Mutating an antibody Fv against Bacillus 3-oxoacyl-ACP synthase

The target is Bacillus 3-oxoacyl-ACP synthase, possibly just one domain: MIQEQTKIPRPILTQDAKERIENKLLISYLGEEEVLLTYYKDGYLYKNYITVADINPLNKTITCTDVVFHNQRMFKFGDVVEVE

The starting Fv, numbered sequentially along each chain: VH: EVQLVESGGGLVQPGRSLRLSCAASGFTFSNHFMHWVRQVPGKGLEWVSGILPDDYRTGYVKSVKGRFTISRDNAKNSLYLQMNSLRAEDTALYYCVKITISLLLNDFSGSWGQGTLVTVSS VL: DIQMTQSPSTLSASVGDRVTITCRASQSVKKKLAWYQQKPGKAPKFLIYKVSILARGTPSRFSGSGDGTEFSLTISSLQPDDFATYYCLEFKLFPWTFGQGTKVEIK

Here is the predicted structure of the unmutated complex.
Amino acid sequence: MIQEQTKIPRPILTQDAKERIENKLLISYLGEEEVLLTYYKDGYLYKNYITVADINPLNKTITCTDVVFHNQRMFKFGDVVEVE
Amino acid sequence: EVQLVESGGGLVQPGRSLRLSCAASGFTFSNHFMHWVRQVPGKGLEWVSGILPDDYRTGYVKSVKGRFTISRDNAKNSLYLQMNSLRAEDTALYYCVKITISLLLNDFSGSWGQGTLVTVSS
Amino acid sequence: DIQMTQSPSTLSASVGDRVTITCRASQSVKKKLAWYQQKPGKAPKFLIYKVSILARGTPSRFSGSGDGTEFSLTISSLQPDDFATYYCLEFKLFPWTFGQGTKVEIK
Repeated sequence: MIQEQTKIPRPILTQDAKERIENKLLISYLGEEEVLLTYYKDGYLYKNYITVADINPLNKTITCTDVVFHNQRMFKFGDVVEVE
Repeated sequence: EVQLVESGGGLVQPGRSLRLSCAASGFTFSNHFMHWVRQVPGKGLEWVSGILPDDYRTGYVKSVKGRFTISRDNAKNSLYLQMNSLRAEDTALYYCVKITISLLLNDFSGSWGQGTLVTVSS
Repeated sequence: DIQMTQSPSTLSASVGDRVTITCRASQSVKKKLAWYQQKPGKAPKFLIYKVSILARGTPSRFSGSGDGTEFSLTISSLQPDDFATYYCLEFKLFPWTFGQGTKVEIK
């Protein structure tokens, strides 16, 4: 039962935060390493453990493999809020 | 603008040590991969060592493992390479290299300093 | 560590020639391969990322192909500005490895 969850506005990231996110995504891609991805969708933040399988600089997207379910999903870089 | 200035090179005898420094400016140093790349004059490029932005992980080419230590001081915007037990084959021009990783700019080459020369000979 | 073998070591060519340089990895690097150009006394210049993606400012006569262990760089019509040494770089997370280089000289 989810009871106190309300929509939030899209977080605003500093340029420095965007650079840190890019670096961590690249490390996951280059090293095939798991990271905890936090992304914004439709008023909520979601967290998933993923590995970055591909980076597309032309579309500004990343393709991630979910660590638990092994399915692939594509995310816009602009929807990523944090990488841990 | 991005500037990388290497220093600390020189002529040393085999078995001795040198410490290279790289002063960085024009970008948020703490957020970037930093590397040392060397080149023997007239020869090819060799990646020597790299360090991740979080200071916890480093990498080395096999020929320098155990002898060289890369480090960074994010408060001073500086990158270092401690080179111990130097050998003649370590003679090269050593570059400080910033890797810029930007999905928006398609910029993977990064920025290179002008290099500092290390000569190891008797 | 991954070994990168470039061929040829030196290539003599004329303006207008089609030039192909190859790079072989000792194990799969998937698409984590870049190409650099270096002229004497200059820092290397980034040409191609992820095998085939041209860096901003790279002329369209440059192209890259390959996957896994076998890669090539092609210059479709060699120009005077293209006489240089070319390096491949594998960039799976540490260590990174350059090929030994291919010098493209005027014939």

All structures and binding effects here are computed, not measured.

The first variant combines heavy F33L, heavy L103F and light I53N, and is predicted to benefit binding. Heavy Leu103 sat against target Ile55 and Phe77. Phenylalanine also reaches Glu22, Pro57 and Lys60, and adds a backbone hydrogen bond to Lys60. The other two mutations give up contacts, heavy 33 with target Asn23 and Ile27, and light 53 with Pro57. Better filling of a largely hydrophobic pocket is the likely gain, though not an isolated one. This becomes the working design.

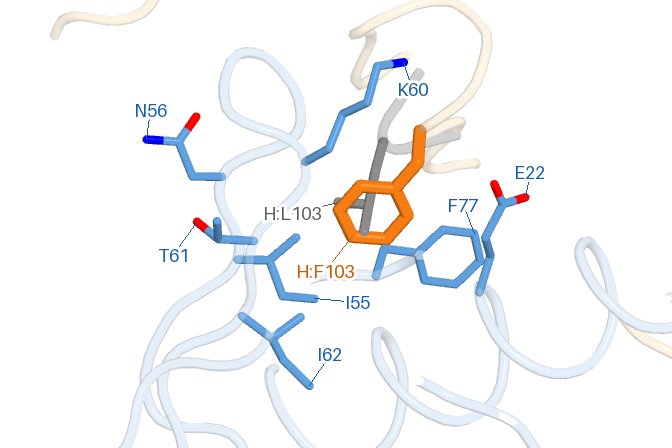
Heavy L103F near target Glu22, Ile55, Lys60 and Phe77, with the old side chain gray, the new one orange and the target blue. Dashes in these pictures mark polar contacts in a single prediction; the text follows the consensus of the predictions, so the two can differ.

As for heavy R57S with light L93F, the binder is predicted to end up binding far worse. Heavy Arg57 formed a salt bridge with target Glu33, and light Leu93 lay against Ile27, Leu30 and Gly31. Lost charge or added bulk could be responsible, but the variant cannot be placed reliably.

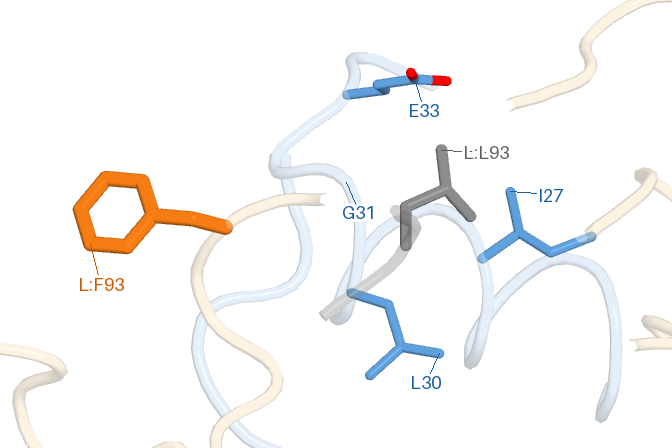
Light L93F, overlaid on the earlier pose, near target Ile27, Leu30 and Gly31.

The heavy N106G and D107S variant is expected to associate more readily than the working design. Heavy 106 loses its hold on target Leu58 and Lys60, and 107 still only grazes Pro57. However, heavy Phe103 now reaches target Ile62 and heavy Phe108 reaches Ile55, so smaller residues may let CDR-H3 seat its rings better. Both mutations are kept.

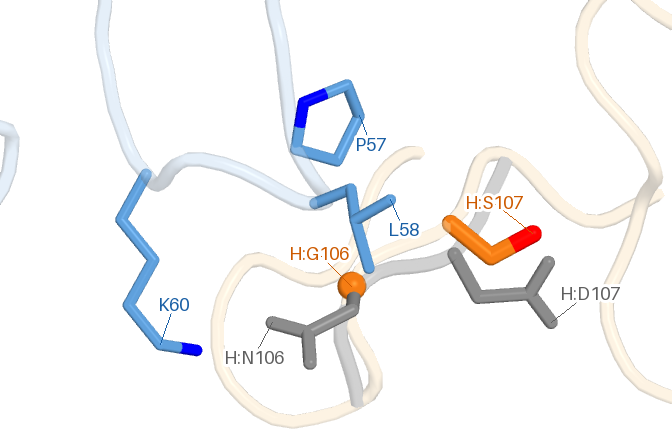
Heavy N106G and D107S near target Pro57, Leu58 and Lys60.

With heavy N31D, heavy H32R and light K50R, the modelled hold on the target loosens. Heavy 31 slips away from target Arg20, heavy 32 loses hydrogen bonds to Glu19 and Asn23, and heavy Thr28 loses its own to Asp16 and Glu19. Light Arg50 keeps the salt bridge to target Asp54 but not lysine's bond to the Ile55 backbone. The cost could come from either chain.

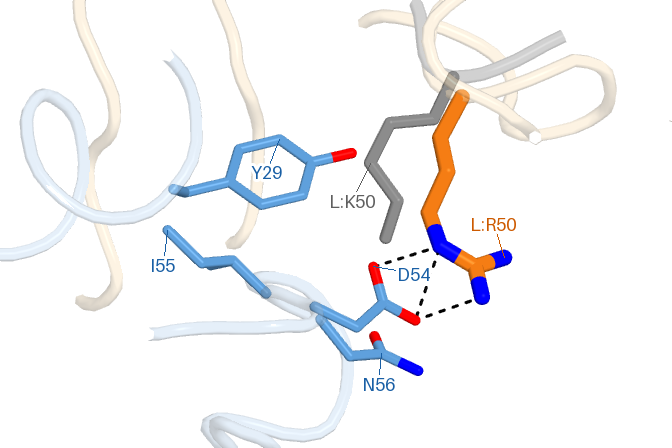
Light K50R near target Tyr29, Asp54 and Ile55.

For binding, heavy I101V with L104D is predicted to be beneficial. The smaller valine keeps target Glu22 and trades Leu26 and Ile55 for Pro57, while heavy 104 stays peripheral. Heavy Asn31 also gains a hydrogen bond to target Asp16. These shifts don't clearly explain the improvement, but both mutations join the working design.

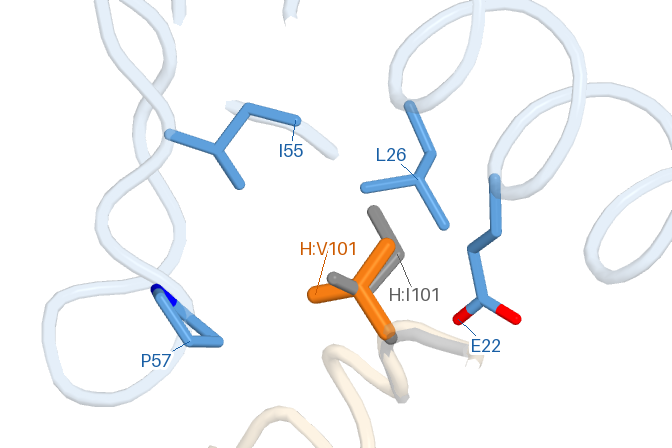
Heavy I101V near target Glu22, Leu26, Ile55 and Pro57.

As for heavy F108S with light L93V, predicted binding ends up far worse. Heavy Phe108 covered target Leu26, Ile55 and Pro57, and light Leu93 covered the patch around Leu30. No dependable pose emerges, plausibly because two hydrophobic supports shrink at once.

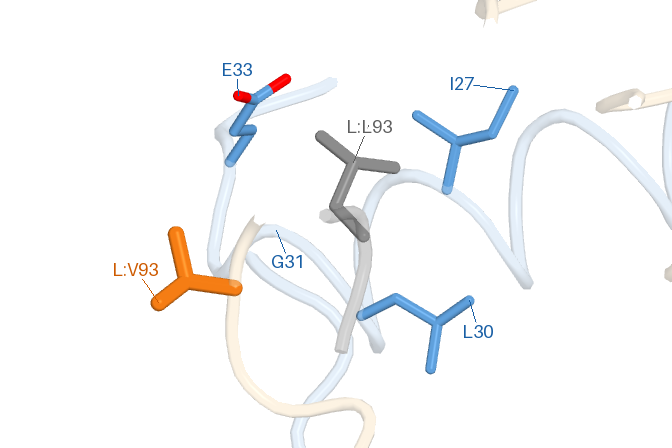
Light L93V, overlaid on the earlier pose, near target Ile27, Leu30 and Gly31.

The heavy V101I and F103L variant is expected to associate less readily. Heavy Ile101 regains target Leu26 and Ile55, but heavy Leu103 loses Ile55, Lys60 and Ile62, and heavy Phe108 comes off Ile55. A new salt bridge from heavy Asp104 to target Lys18 apparently cannot compensate.

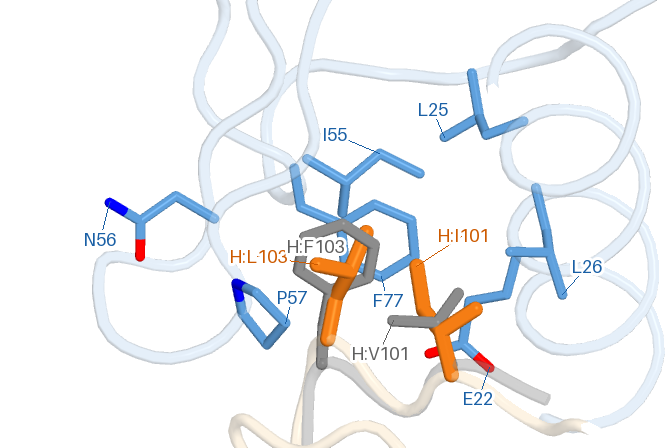
Heavy F103L and V101I near target Glu22, Leu26, Ile55 and Phe77.

With heavy F103Y and F108V, the computed hold loosens. Tyrosine keeps phenylalanine's contacts except target Ile55, while valine lets go of Leu26 and Ile55 and scarcely reaches Pro57. Light Tyr49 also leaves target Pro57. Thinner cover of this nonpolar surface seems the likeliest cause.

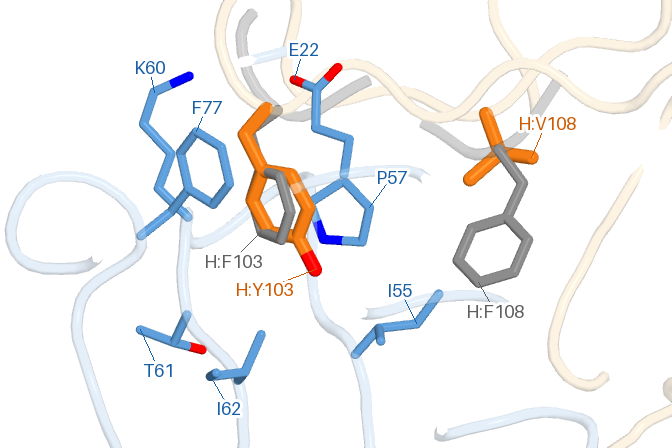
Heavy F103Y and F108V near target Ile55, Pro57, Ile62 and Phe77.

Heavy D104W with light L93V is predicted to be very harmful to binding. The tryptophan only brushes target Glu22 and Lys60, and light Val93 loses all of leucine's steady contacts, although light Phe91 picks up target Tyr29 and light Trp96 picks up Leu30. Both L93V variants fare badly, suggesting that valine is too short here.

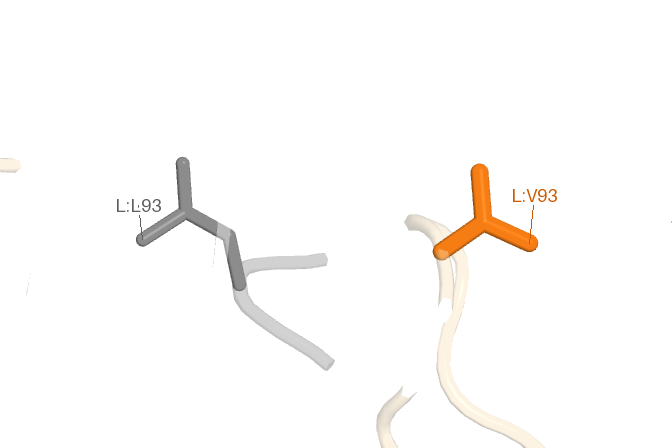
Light L93V, with the old binder overlaid on the new pose and no target residue near enough to draw.

As for heavy F103L with light K32R, the binder ends up binding worse in the model. Leucine again misses target Ile55 and Ile62. Light Arg32 keeps the salt bridge to target Glu32, but loses lysine's packing against Tyr29 and Leu30 and its bond to the Tyr29 backbone. Keeping the charge preserves only part of lysine's job.

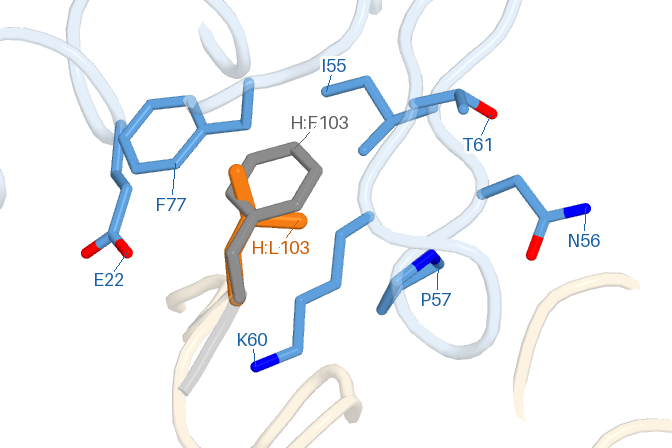
Heavy F103L near target Glu22, Ile55, Pro57 and Phe77.

The heavy T28K and F103W variant is predicted to associate less readily. Heavy 28 loses its side-chain hydrogen bonds to target Asp16 and Glu19, while tryptophan touches everything phenylalanine did. The larger ring might fit less comfortably, but the contacts don't show that.

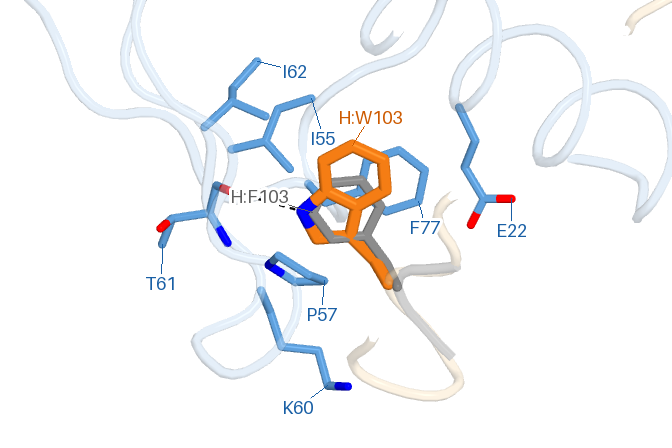
Heavy F103W near target Ile55, Lys60, Ile62 and Phe77.

With heavy R57N and F103I, the modelled hold loosens drastically. Asparagine cannot form a salt bridge with target Glu33, and isoleucine replaces the ring in the pocket. The pose is too uncertain to read, as it was the last time heavy Arg57 changed, which hints that its charge matters.

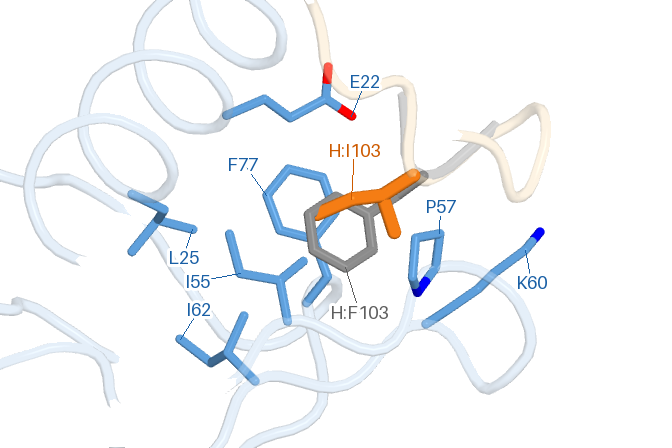
Heavy F103I near target Glu22, Ile55, Ile62 and Phe77.

For binding, light K92L with L93Y is predicted to be harmful. Light 92 is marginal either way, while tyrosine keeps target Leu30 and Gly31 but loses Ile27. Light Lys32 also loses its salt bridge to target Glu32. A rigid ring may fit this helical surface less well than leucine.

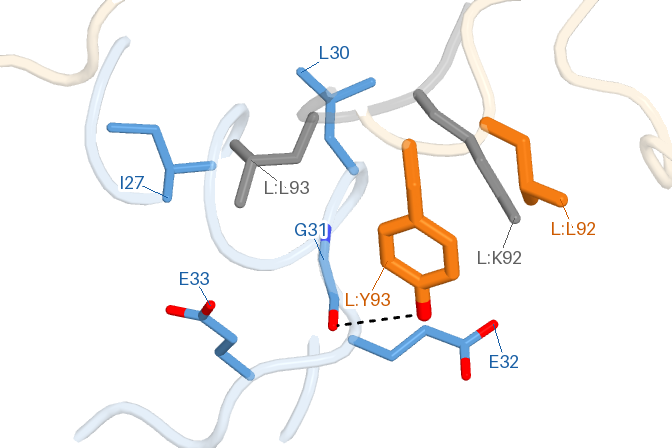
Light L93Y and K92L near target Ile27, Leu30, Gly31 and Glu32.

As for heavy F27L, S102N and D104E, predicted binding ends up about as good as before. All three sit at the rim, and the only gain is a backbone hydrogen bond from heavy 104 to target Lys60. The working design stays as it is.

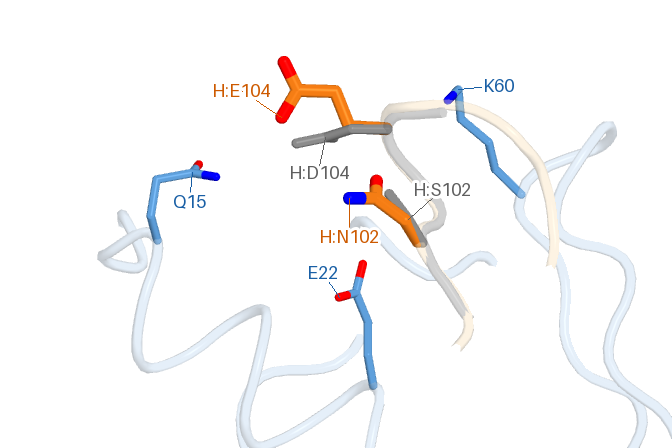
Heavy D104E and S102N near target Gln15, Glu22 and Lys60.

The heavy F27N and T28K variant is expected to associate about as readily as the working design, and is not adopted. Neither new residue touches the target steadily, and heavy Thr28, Asn31 and His32 no longer supply their hydrogen bonds to target Asp16 and Glu19. These bonds seem to be worth little, perhaps because water can replace them. That shifts suspicion for the earlier T28K and F103W result toward the tryptophan.

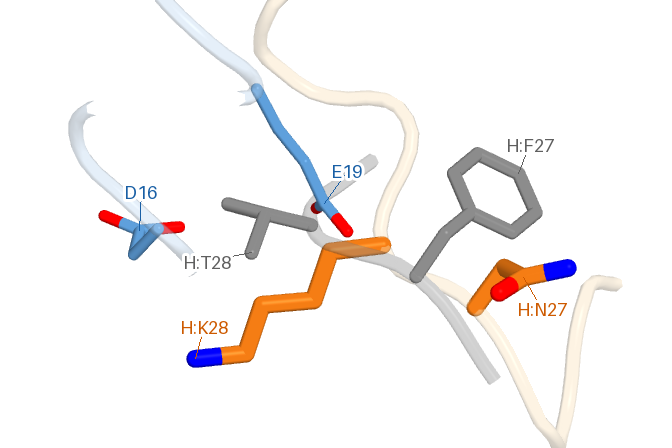
Heavy T28K and F27N near target Asp16 and Glu19.

With heavy G106D and light K32W, the computed hold loosens. Heavy Asp106 gains target Leu58 and a salt bridge to Lys60, but heavy Phe103 loses Ile62, which it first reached when 106 became glycine. Light Trp32 still lies against target Tyr29 and Leu30, but lacks lysine's hydrogen bond and its salt bridge to Glu32. Either loss could outweigh the gains.

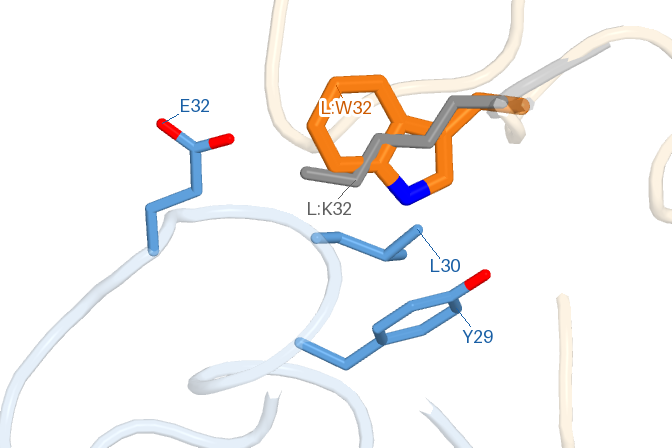
Light K32W near target Tyr29, Leu30 and Glu32.

Heavy F103V with S107F is predicted to harm binding. Valine loses target Ile55, Pro57 and Ile62, while heavy Phe107 merely skims Pro57 and heavy Phe108 comes off Leu26 and Ile55. A ring at the rim apparently cannot replace one in the pocket.

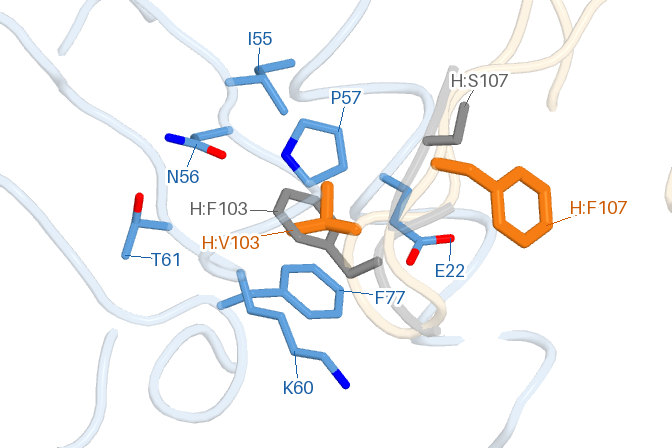
Heavy F103V and S107F near target Ile55, Pro57, Lys60 and Phe77.

The best design carries heavy F33L, I101V, L103F, L104D, N106G and D107S, plus light I53N. It is predicted to bind far better than the start, with a confidently modelled interface: VH: EVQLVESGGGLVQPGRSLRLSCAASGFTFSNHLMHWVRQVPGKGLEWVSGILPDDYRTGYVKSVKGRFTISRDNAKNSLYLQMNSLRAEDTALYYCVKITVSFDLGSFSGSWGQGTLVTVSS VL: DIQMTQSPSTLSASVGDRVTITCRASQSVKKKLAWYQQKPGKAPKFLIYKVSNLARGTPSRFSGSGDGTEFSLTISSLQPDDFATYYCLEFKLFPWTFGQGTKVEIK

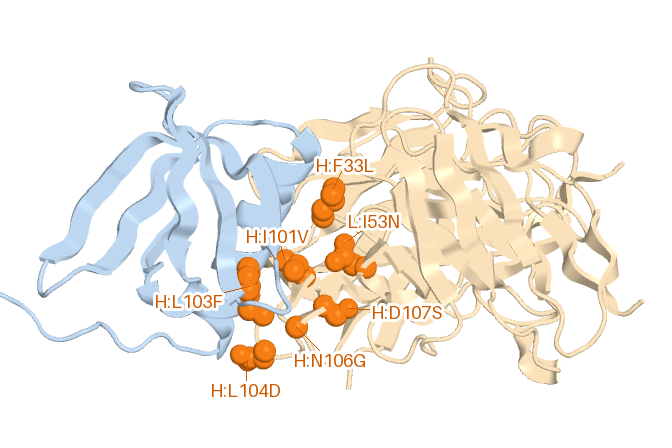
The final complex, with the target pale blue, the binder pale orange and the changed side chains as orange spheres.

The predictions favor hydrophobic cover of two target surfaces, though every mutation was tested in company. Around target Ile55, Pro57, Ile62 and Phe77, they favor phenylalanine at heavy 103, backed by heavy Phe108 over Leu26 and by small residues at heavy 101, 106 and 107. Over target Ile27, Leu30 and Gly31, they favor leucine at light 93.

The target's acidic residues appear to want positive partners: heavy Arg57 for Glu33, light Lys32 for Glu32 and light Lys50 for Asp54, with both lysines also bonding to target backbone. Heavy 27, 28, 102 and 104 look more forgiving. On these predictions, avoid resizing the hydrophobic anchors, removing heavy Arg57, swapping those lysines even for arginine, or chasing polar contacts at the rim at the expense of packing.